Scientist: The target is sporulation protein YqfC from Candidatus Epulonipiscium sp: MRRKKRVVPKPETSQEVKKKMANWFEIPKEVVLDLPVLTLMGQEEIHIENYKGMIEYNEERMRVSTTCGILKIEGRGLHLKMMTTENLIITGTLLRIEYMG

The starting antibody Fv, with heavy (HC) and light (LC) chains each numbered sequentially, is: VH: DVQLQESGPSLVKPSQTLSLTCSVTGDSDSVNAVSWIRKFPGNRLEYMGYVDNGDDTYYNPSLKSRISITRDTSKNQYYLDLNSVTTEDTATYYCANLELEYWGQGTLVTVSA VL: DIVLTQSPATLSVTPGNSVSLSCRASQSIIILLHWYQQKSHESPRLLIKFASESVSGIPSRFSGSGSGTDFTLSINSVETEDFGMYFCQQGLSTPYTFGGGTKLEIK

Structure prediction before any mutation:
């Protein structure tokens, strides 16, 4: 990560993250609860919340249905680290993430 | 609330192309793709494939050389073409959303000389 | 393809009794197992998704359990409207596949 002094690229504090989360509460909860939420940890892990289903699952490609369309994840060594009715965690070398449509 | 309905001929001769239409009404914007599924006599279900809202398709390898799934965005209609049918293609054909949550009523297609 | 094996093929039951239907996958499908009911002349009706998640509008007497390769649909106190075919379906990867079905019939 490149820094410094440039406030925009500075790491966010916990309170700054919470303020961004609070701005989301101005959006109707009905809309926010419908949306998939994608969280990337570097190029090695992606957490997907509020998915609708799985379409394709192998070490090079995963396709996930969401309310925003079909999400395609491409990479190498892709594995499902965790899956619940609401959440997916995919690990591996993540190369491309795109919505189809 | 999404409604799907199949339409097309109920009788097709061997070697012809089976062509069906799926009409989607209601909350059609929530449908990412339309799937086709068939149920053979004897209660065996087979997933045939889908077309998504970007016109990408998936076809079951068992049907790949014979199947085409397309759509008309202006009509919210989705089409199944199955070429070179035989009596073994006799089945009830369904369209559904990608997650197989909403299904049409099904249409029986008989392939007979 | 992922093969789903349902057992028993036919299950005869007196209304009021409870039953369990089995679905076994040829490889792990994690929790991506869905259950359907299909009555004569009707389309399949989704009962349970993700092995155990309830579906809106489905009676609470239907429940699902399992993960990996072994899954169970339970019907607590079968009612007369429950008779028909039951299918499991794997939703992990296309082509999606279905079990051969269990016919639930009156004893």
């Amino acid at each position: 990560m490149r820094r410094k002094k440039r406030v925009v690229p500075k790491p966010e504090t916990s309170q700054e993250v919470k303020k961004k989360m609070a701005n989301w509460f101005e959006i109707p909860k009905e809309v926010v609860l419908d949306l998939p939420v994608l969280t990337l940890m570097g190029q090695e892990e992606i957490h997907i919340e509020n998915y609708k289903g799985m379409i394709e699952y192998n070490e090079e490609r995963m396709r996930v249905s969401t309310t925003c369309g079909i999400l395609k994840i491409e990479g190498r060594g892709l594995h499902l680290k965790m899956m619940t009715t609401e959440n997916l965690i995919i690990t591996g070398t993540l190369l491309r993430i795109e919505y189809m449509g | 609330d999404v409604q799907l309905q199949e339409s097309g001929p109920s009788l097709v001769k061997p070697s012809q192309t089976l062509s069906l239409t799926c009409s989607v009404t209601g909350d059609s914007d929530s449908v990412n793709a339309v799937s086709w599924i068939r149920k053979f006599p004897g209660n065996r279900l087979e997933y045939m494939g889908y077309v998504d809202n970007g016109d990408d398709t998936y076809y079951n390898p068992s049907l790949k050389s014979r199947i085409s799934i397309t759509r008309d965005t202006s009509k919210n209609q989705y089409y199944l073409d199955l070429n070179s049918v035989t009596t073994e293609d006799t089945a009830t054909y369904y369209c559904a959303n990608l997650e197989l949550e909403y299904w049409g009523q099904g249409t029986l297609v008989t392939v007979s000389a | 393809d992922i093969v789903l094996t349902q057992s028993p093929a036919t299950l005869s039951v007196t209304p009021g009794n409870s039953v369990s239907l089995s679905c076994r996958a040829s490889q792990s499908i994690i929790i991506l197992l869905h259950w359907y009911q299909q009555k004569s002349h009707e389309s399949p009706r989704l009962l349970i998704k993700f092995a155990s998640e309830s579906v809106s509008g489905i009676p609470s007497r239907f429940s699902g359990s399992g993960s990996g390769t072994d899954f169970t649909l339970s019907i607590n106190s079968v009612e007369t409207e429950d008779f028909g075919m039951y299918f499991c379906q794997q939703g992990l990867s296309t082509p999606y596949t279905f079990g051969g079905g269990t016919k639930l019939e009156i004893k």

Colleague: Every structure and outcome here is a computed prediction, with no laboratory measurement behind it.

Scientist: What does LC S93N, in CDR-L3, do?

Colleague: Predicted affinity rises. Serine only grazes target I55, E56 and Y57, whereas asparagine rests against E56 and Y57 and hydrogen-bonds to the Y57 backbone. The longer polar side chain probably reaches that strand better, although HC D52 loses its salt bridge to target R63. This becomes the template.

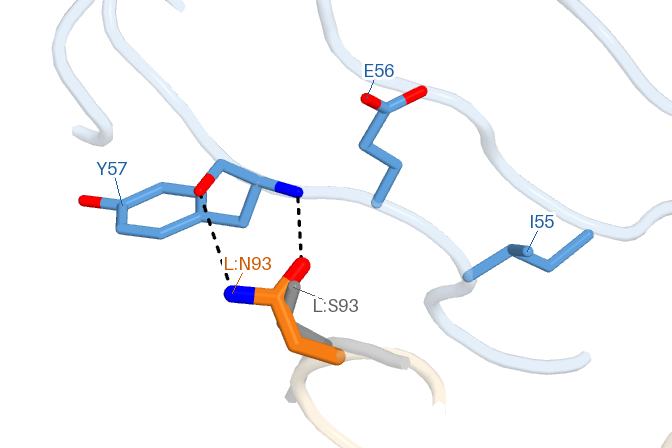
LC S93N beside target I55, E56 and Y57, with the old side chain gray, the new one orange and the target blue. Dashes in these pictures mark polar contacts in a single prediction; only those that persist from model to model count as bonds in the text.

Scientist: And LC F50Y, in CDR-L2?

Colleague: It is predicted to be severely damaging, so phenylalanine stays. Its ring lies against target Y51 and T85, and with tyrosine the complex cannot be placed reliably. The added hydroxyl may lack room or a polar partner.

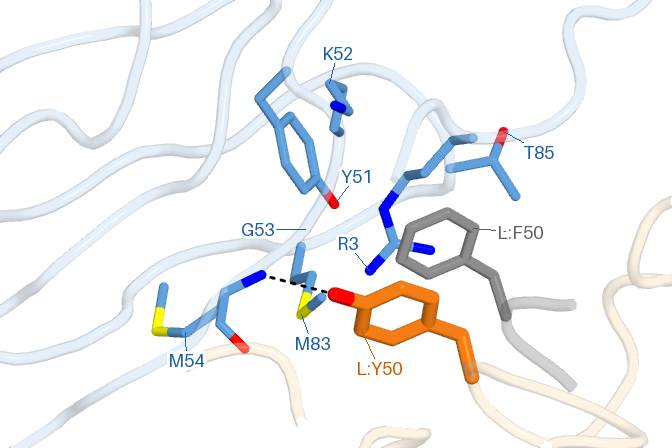
LC F50Y among target Y51, K52, G53, M54, M83 and T85.

Scientist: How does LC L32G fare, in CDR-L1?

Colleague: Computed binding is about level, and the template stands. Leucine contacts target M54 and M83, while glycine merely brushes M83. LC F50 and L92 now meet that methionine, perhaps making up for the loss.

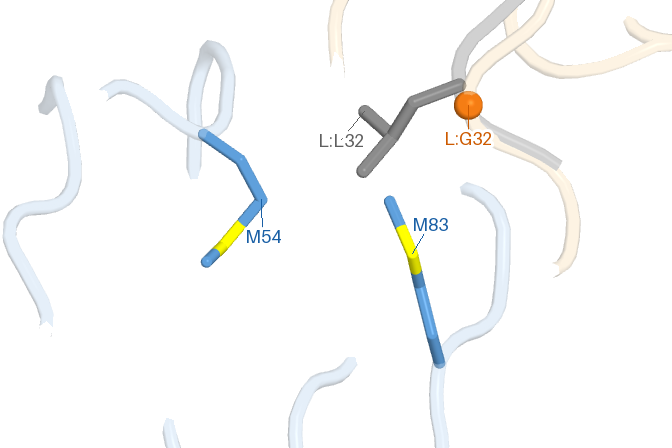
LC L32G with target M54 and M83.

Scientist: What about HC G54S, in CDR-H2?

Colleague: It is predicted to be tolerated, without benefit, so glycine remains. Serine turns a faint contact with target G101 into a hydrogen bond to its backbone. A bond at the target's chain end may be too exposed to add much.

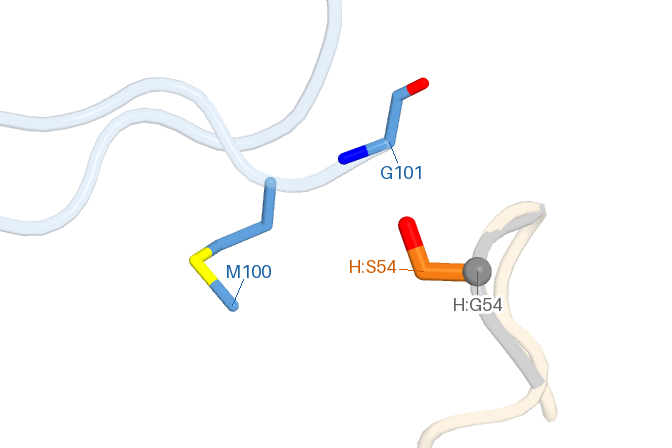
HC G54S near target M100 and G101.

Scientist: What happens with LC Y96D, in CDR-L3?

Colleague: Predicted affinity falls sharply, and the substitution is dropped. Tyrosine hydrogen-bonds to the backbone of target M54, but aspartate yields no dependable docking. Losing the ring and putting a charge near target M54 and I55 could both be costly.

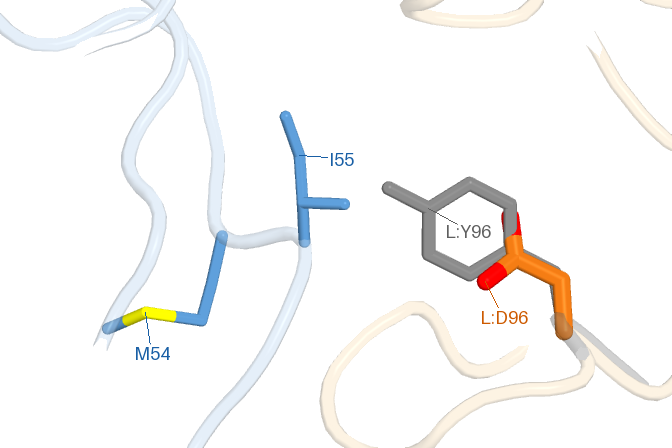
LC Y96D overlaid on the template's pose, with target M54 and I55.

Scientist: And LC G91Y, in the same loop?

Colleague: That is expected to hurt badly, so the template is unchanged. Glycine sits just within reach of target M54, and the tyrosine variant has no trustworthy placement. There may be no space for a ring, or the loop may need glycine's flexibility.

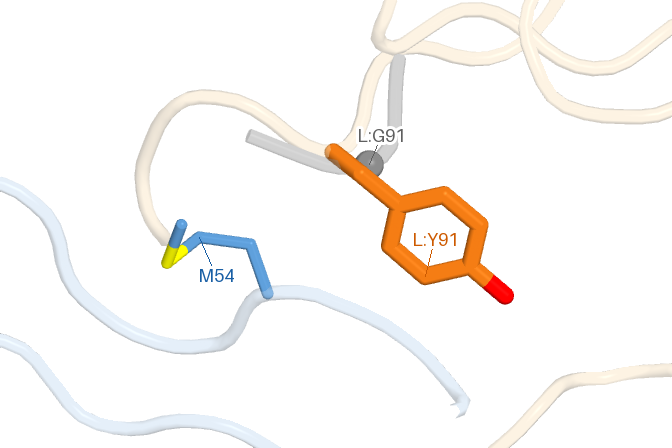
LC G91Y overlaid on the template's pose, with target M54.

Scientist: What does the step to LC L32A give?

Colleague: Computed binding goes up, making this the template. Alanine gives up leucine's contact with target M54 but keeps M83, and LC F50 trades target T85 for M83. Since glycine brings no gain, a methyl group plausibly leaves neighbours room while still touching the methionine itself.

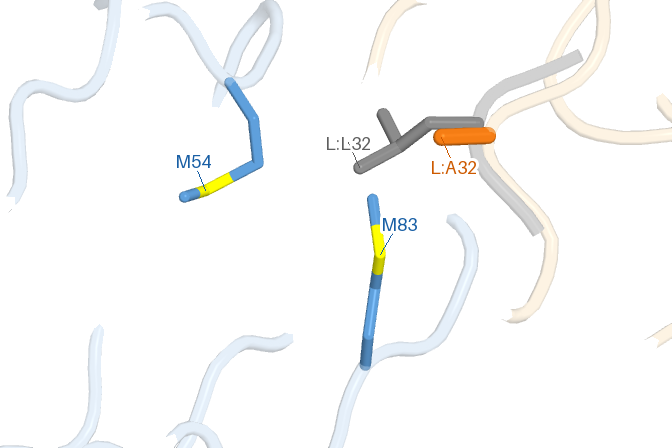
LC L32A with target M54 and M83.

Scientist: How about HC N53L, in CDR-H2?

Colleague: Predicted affinity hardly moves, and asparagine is kept. Both side chains only skim target G101, so leucine seems to find little surface to bury.

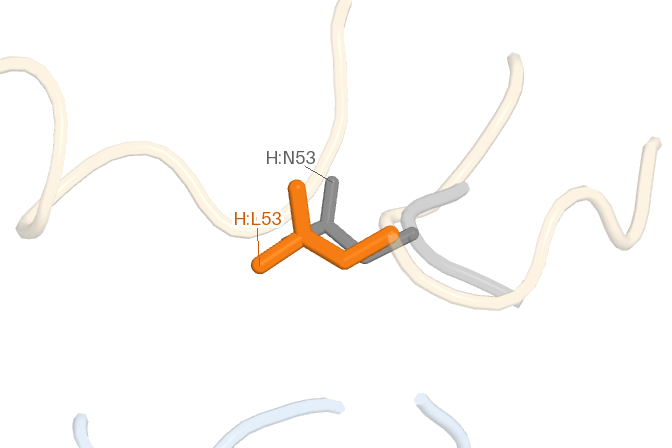
HC N53L, with no target residue close enough to draw.

Scientist: And LC I30F, in CDR-L1?

Colleague: It is predicted to be advantageous and joins the template. Isoleucine lies against target L80 and M83, and phenylalanine keeps both while reaching Y57. The broader ring appears to cover this hydrophobic patch more fully.

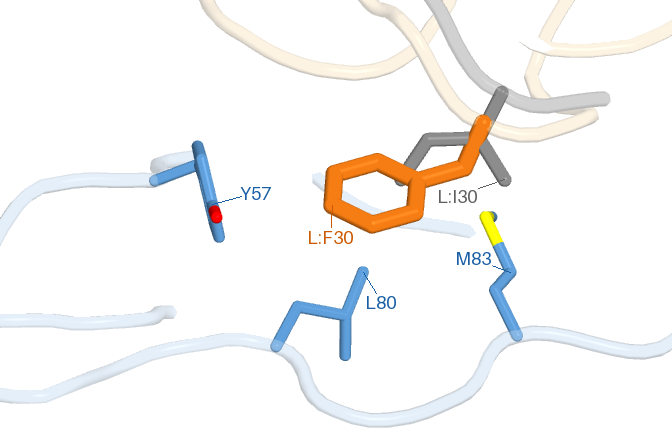
LC I30F with target Y57, L80 and M83.

Scientist: What comes of HC S30G, in CDR-H1?

Colleague: The predicted effect is neutral, so serine stays. The hydrogen bond to target K52 comes from the binder's backbone, and glycine preserves it. Elsewhere, LC N93 slips away from target E56, at no evident cost.

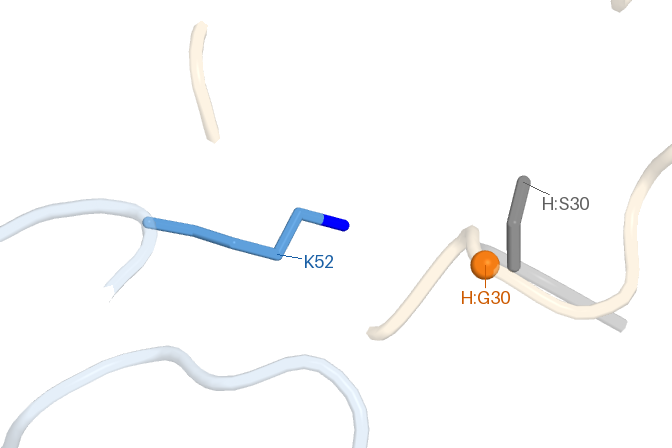
HC S30G beside target K52.

Scientist: What about LC T94V, in CDR-L3?

Colleague: Computed binding holds steady, and the template keeps threonine. Valine loses the hydroxyl's hydrogen bond to the target I55 backbone, but retains the backbone-to-backbone bond and nestles against I55 as threonine does. The hydroxyl looks dispensable.

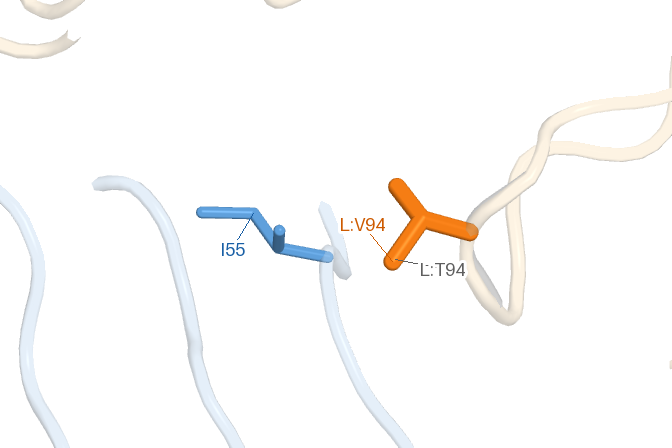
LC T94V beside target I55.

Scientist: And HC S30R?

Colleague: It is expected neither to help nor to hurt, and is not carried forward. Arginine keeps the backbone bond to target K52 and adds a salt bridge to target D34. That pairing may only repay the cost of shedding water and immobilising a long side chain.

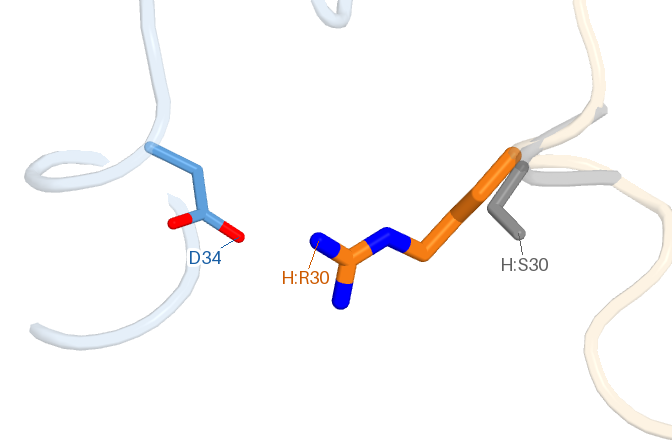
HC S30R with target D34.

Scientist: What does the neighbouring HC D29S do?

Colleague: Predicted affinity is essentially unchanged, as is the template. Neither residue makes lasting contact with the target. LC N93 again loses target E56, a distant shift the local contacts do not explain.

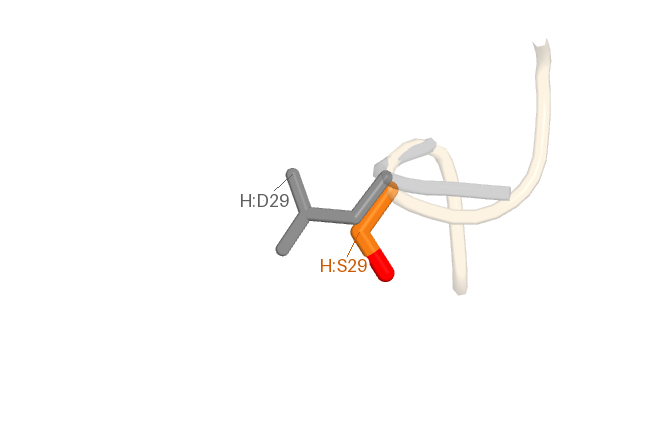
HC D29S, with no target residue near enough to show.

Scientist: How does LC I31E fare, in CDR-L1?

Colleague: Computed binding goes down steeply, so isoleucine stays. It spans target M83, T84 and T85, while glutamate holds only T84, and LC F30 loses target Y57. HC D52 regains its salt bridge with target R63 and LC F50 regains T85, yet these do not compensate. A charge probably suits the methionine surface poorly.

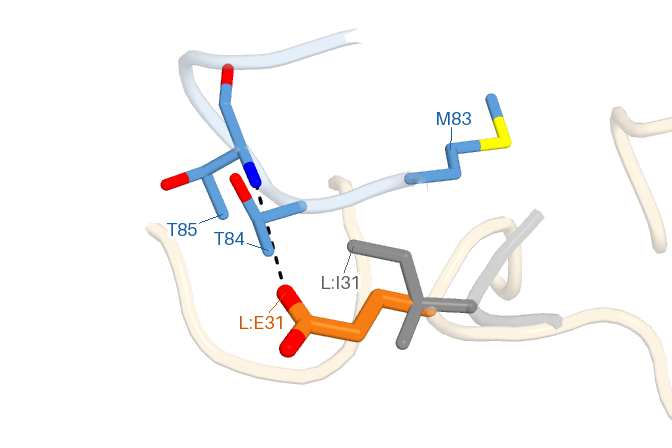
LC I31E with target M83, T84 and T85.

Scientist: And the step to LC Y96F?

Colleague: It is predicted to be tolerated, with no gain, so tyrosine remains. Phenylalanine forfeits the hydrogen bond to the target M54 backbone and leans on target I55 instead. Set beside the aspartate result, this suggests the ring matters more than its hydroxyl.

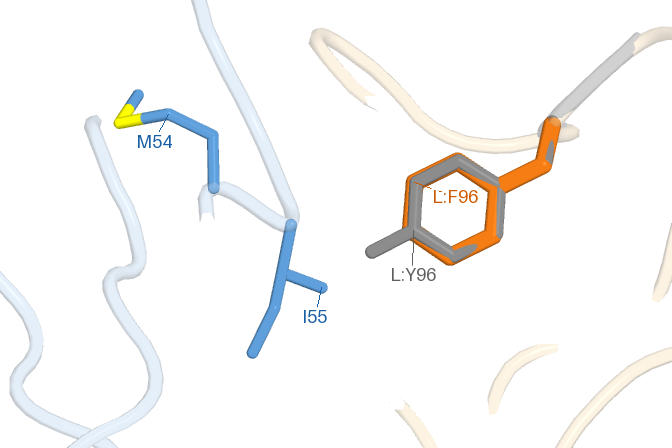
LC Y96F with target M54 and I55.

Scientist: Which design comes out best overall?

Colleague: The template carrying LC I30F, L32A and S93N. Its predicted binding is far better than the starting design's, and its interface is modelled with confidence.

Its sequence is: VH: DVQLQESGPSLVKPSQTLSLTCSVTGDSDSVNAVSWIRKFPGNRLEYMGYVDNGDDTYYNPSLKSRISITRDTSKNQYYLDLNSVTTEDTATYYCANLELEYWGQGTLVTVSA VL: DIVLTQSPATLSVTPGNSVSLSCRASQSIFIALHWYQQKSHESPRLLIKFASESVSGIPSRFSGSGSGTDFTLSINSVETEDFGMYFCQQGLNTPYTFGGGTKLEIK

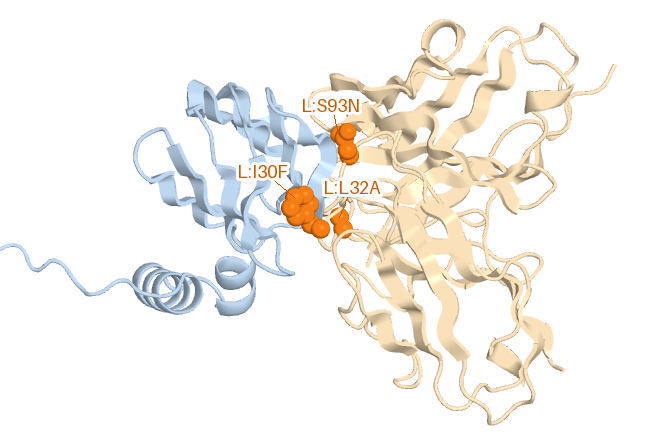
The whole final complex, with the target pale blue, the binder pale orange and side chains differing from the start as orange spheres.

Scientist: So what does this target want from a binder?

Colleague: The predictions favor a close, nonpolar fit around target M83: phenylalanine at LC 30, also reaching target Y57 and L80, isoleucine at LC 31, a small alanine at LC 32 and phenylalanine at LC 50. Along the target strand from M54 to Y57, they favor asparagine at LC 93 for its backbone hydrogen bond, threonine or valine at LC 94, and an aromatic ring at LC 96.

On the other side, HC Y50 and L98 cover target I55, HC N32 hydrogen-bonds to target S65 and T66, and HC E99 forms a salt bridge with target K52. These are never varied, so their importance is inferred from the contacts alone. The substitutions tried at HC 29, 30, 53 and 54 make little predicted difference, even when they add a polar bond. What the predictions argue against is an acidic side chain at LC 31 or 96, a hydroxyl on the LC 50 ring, and a bulky ring in place of LC G91.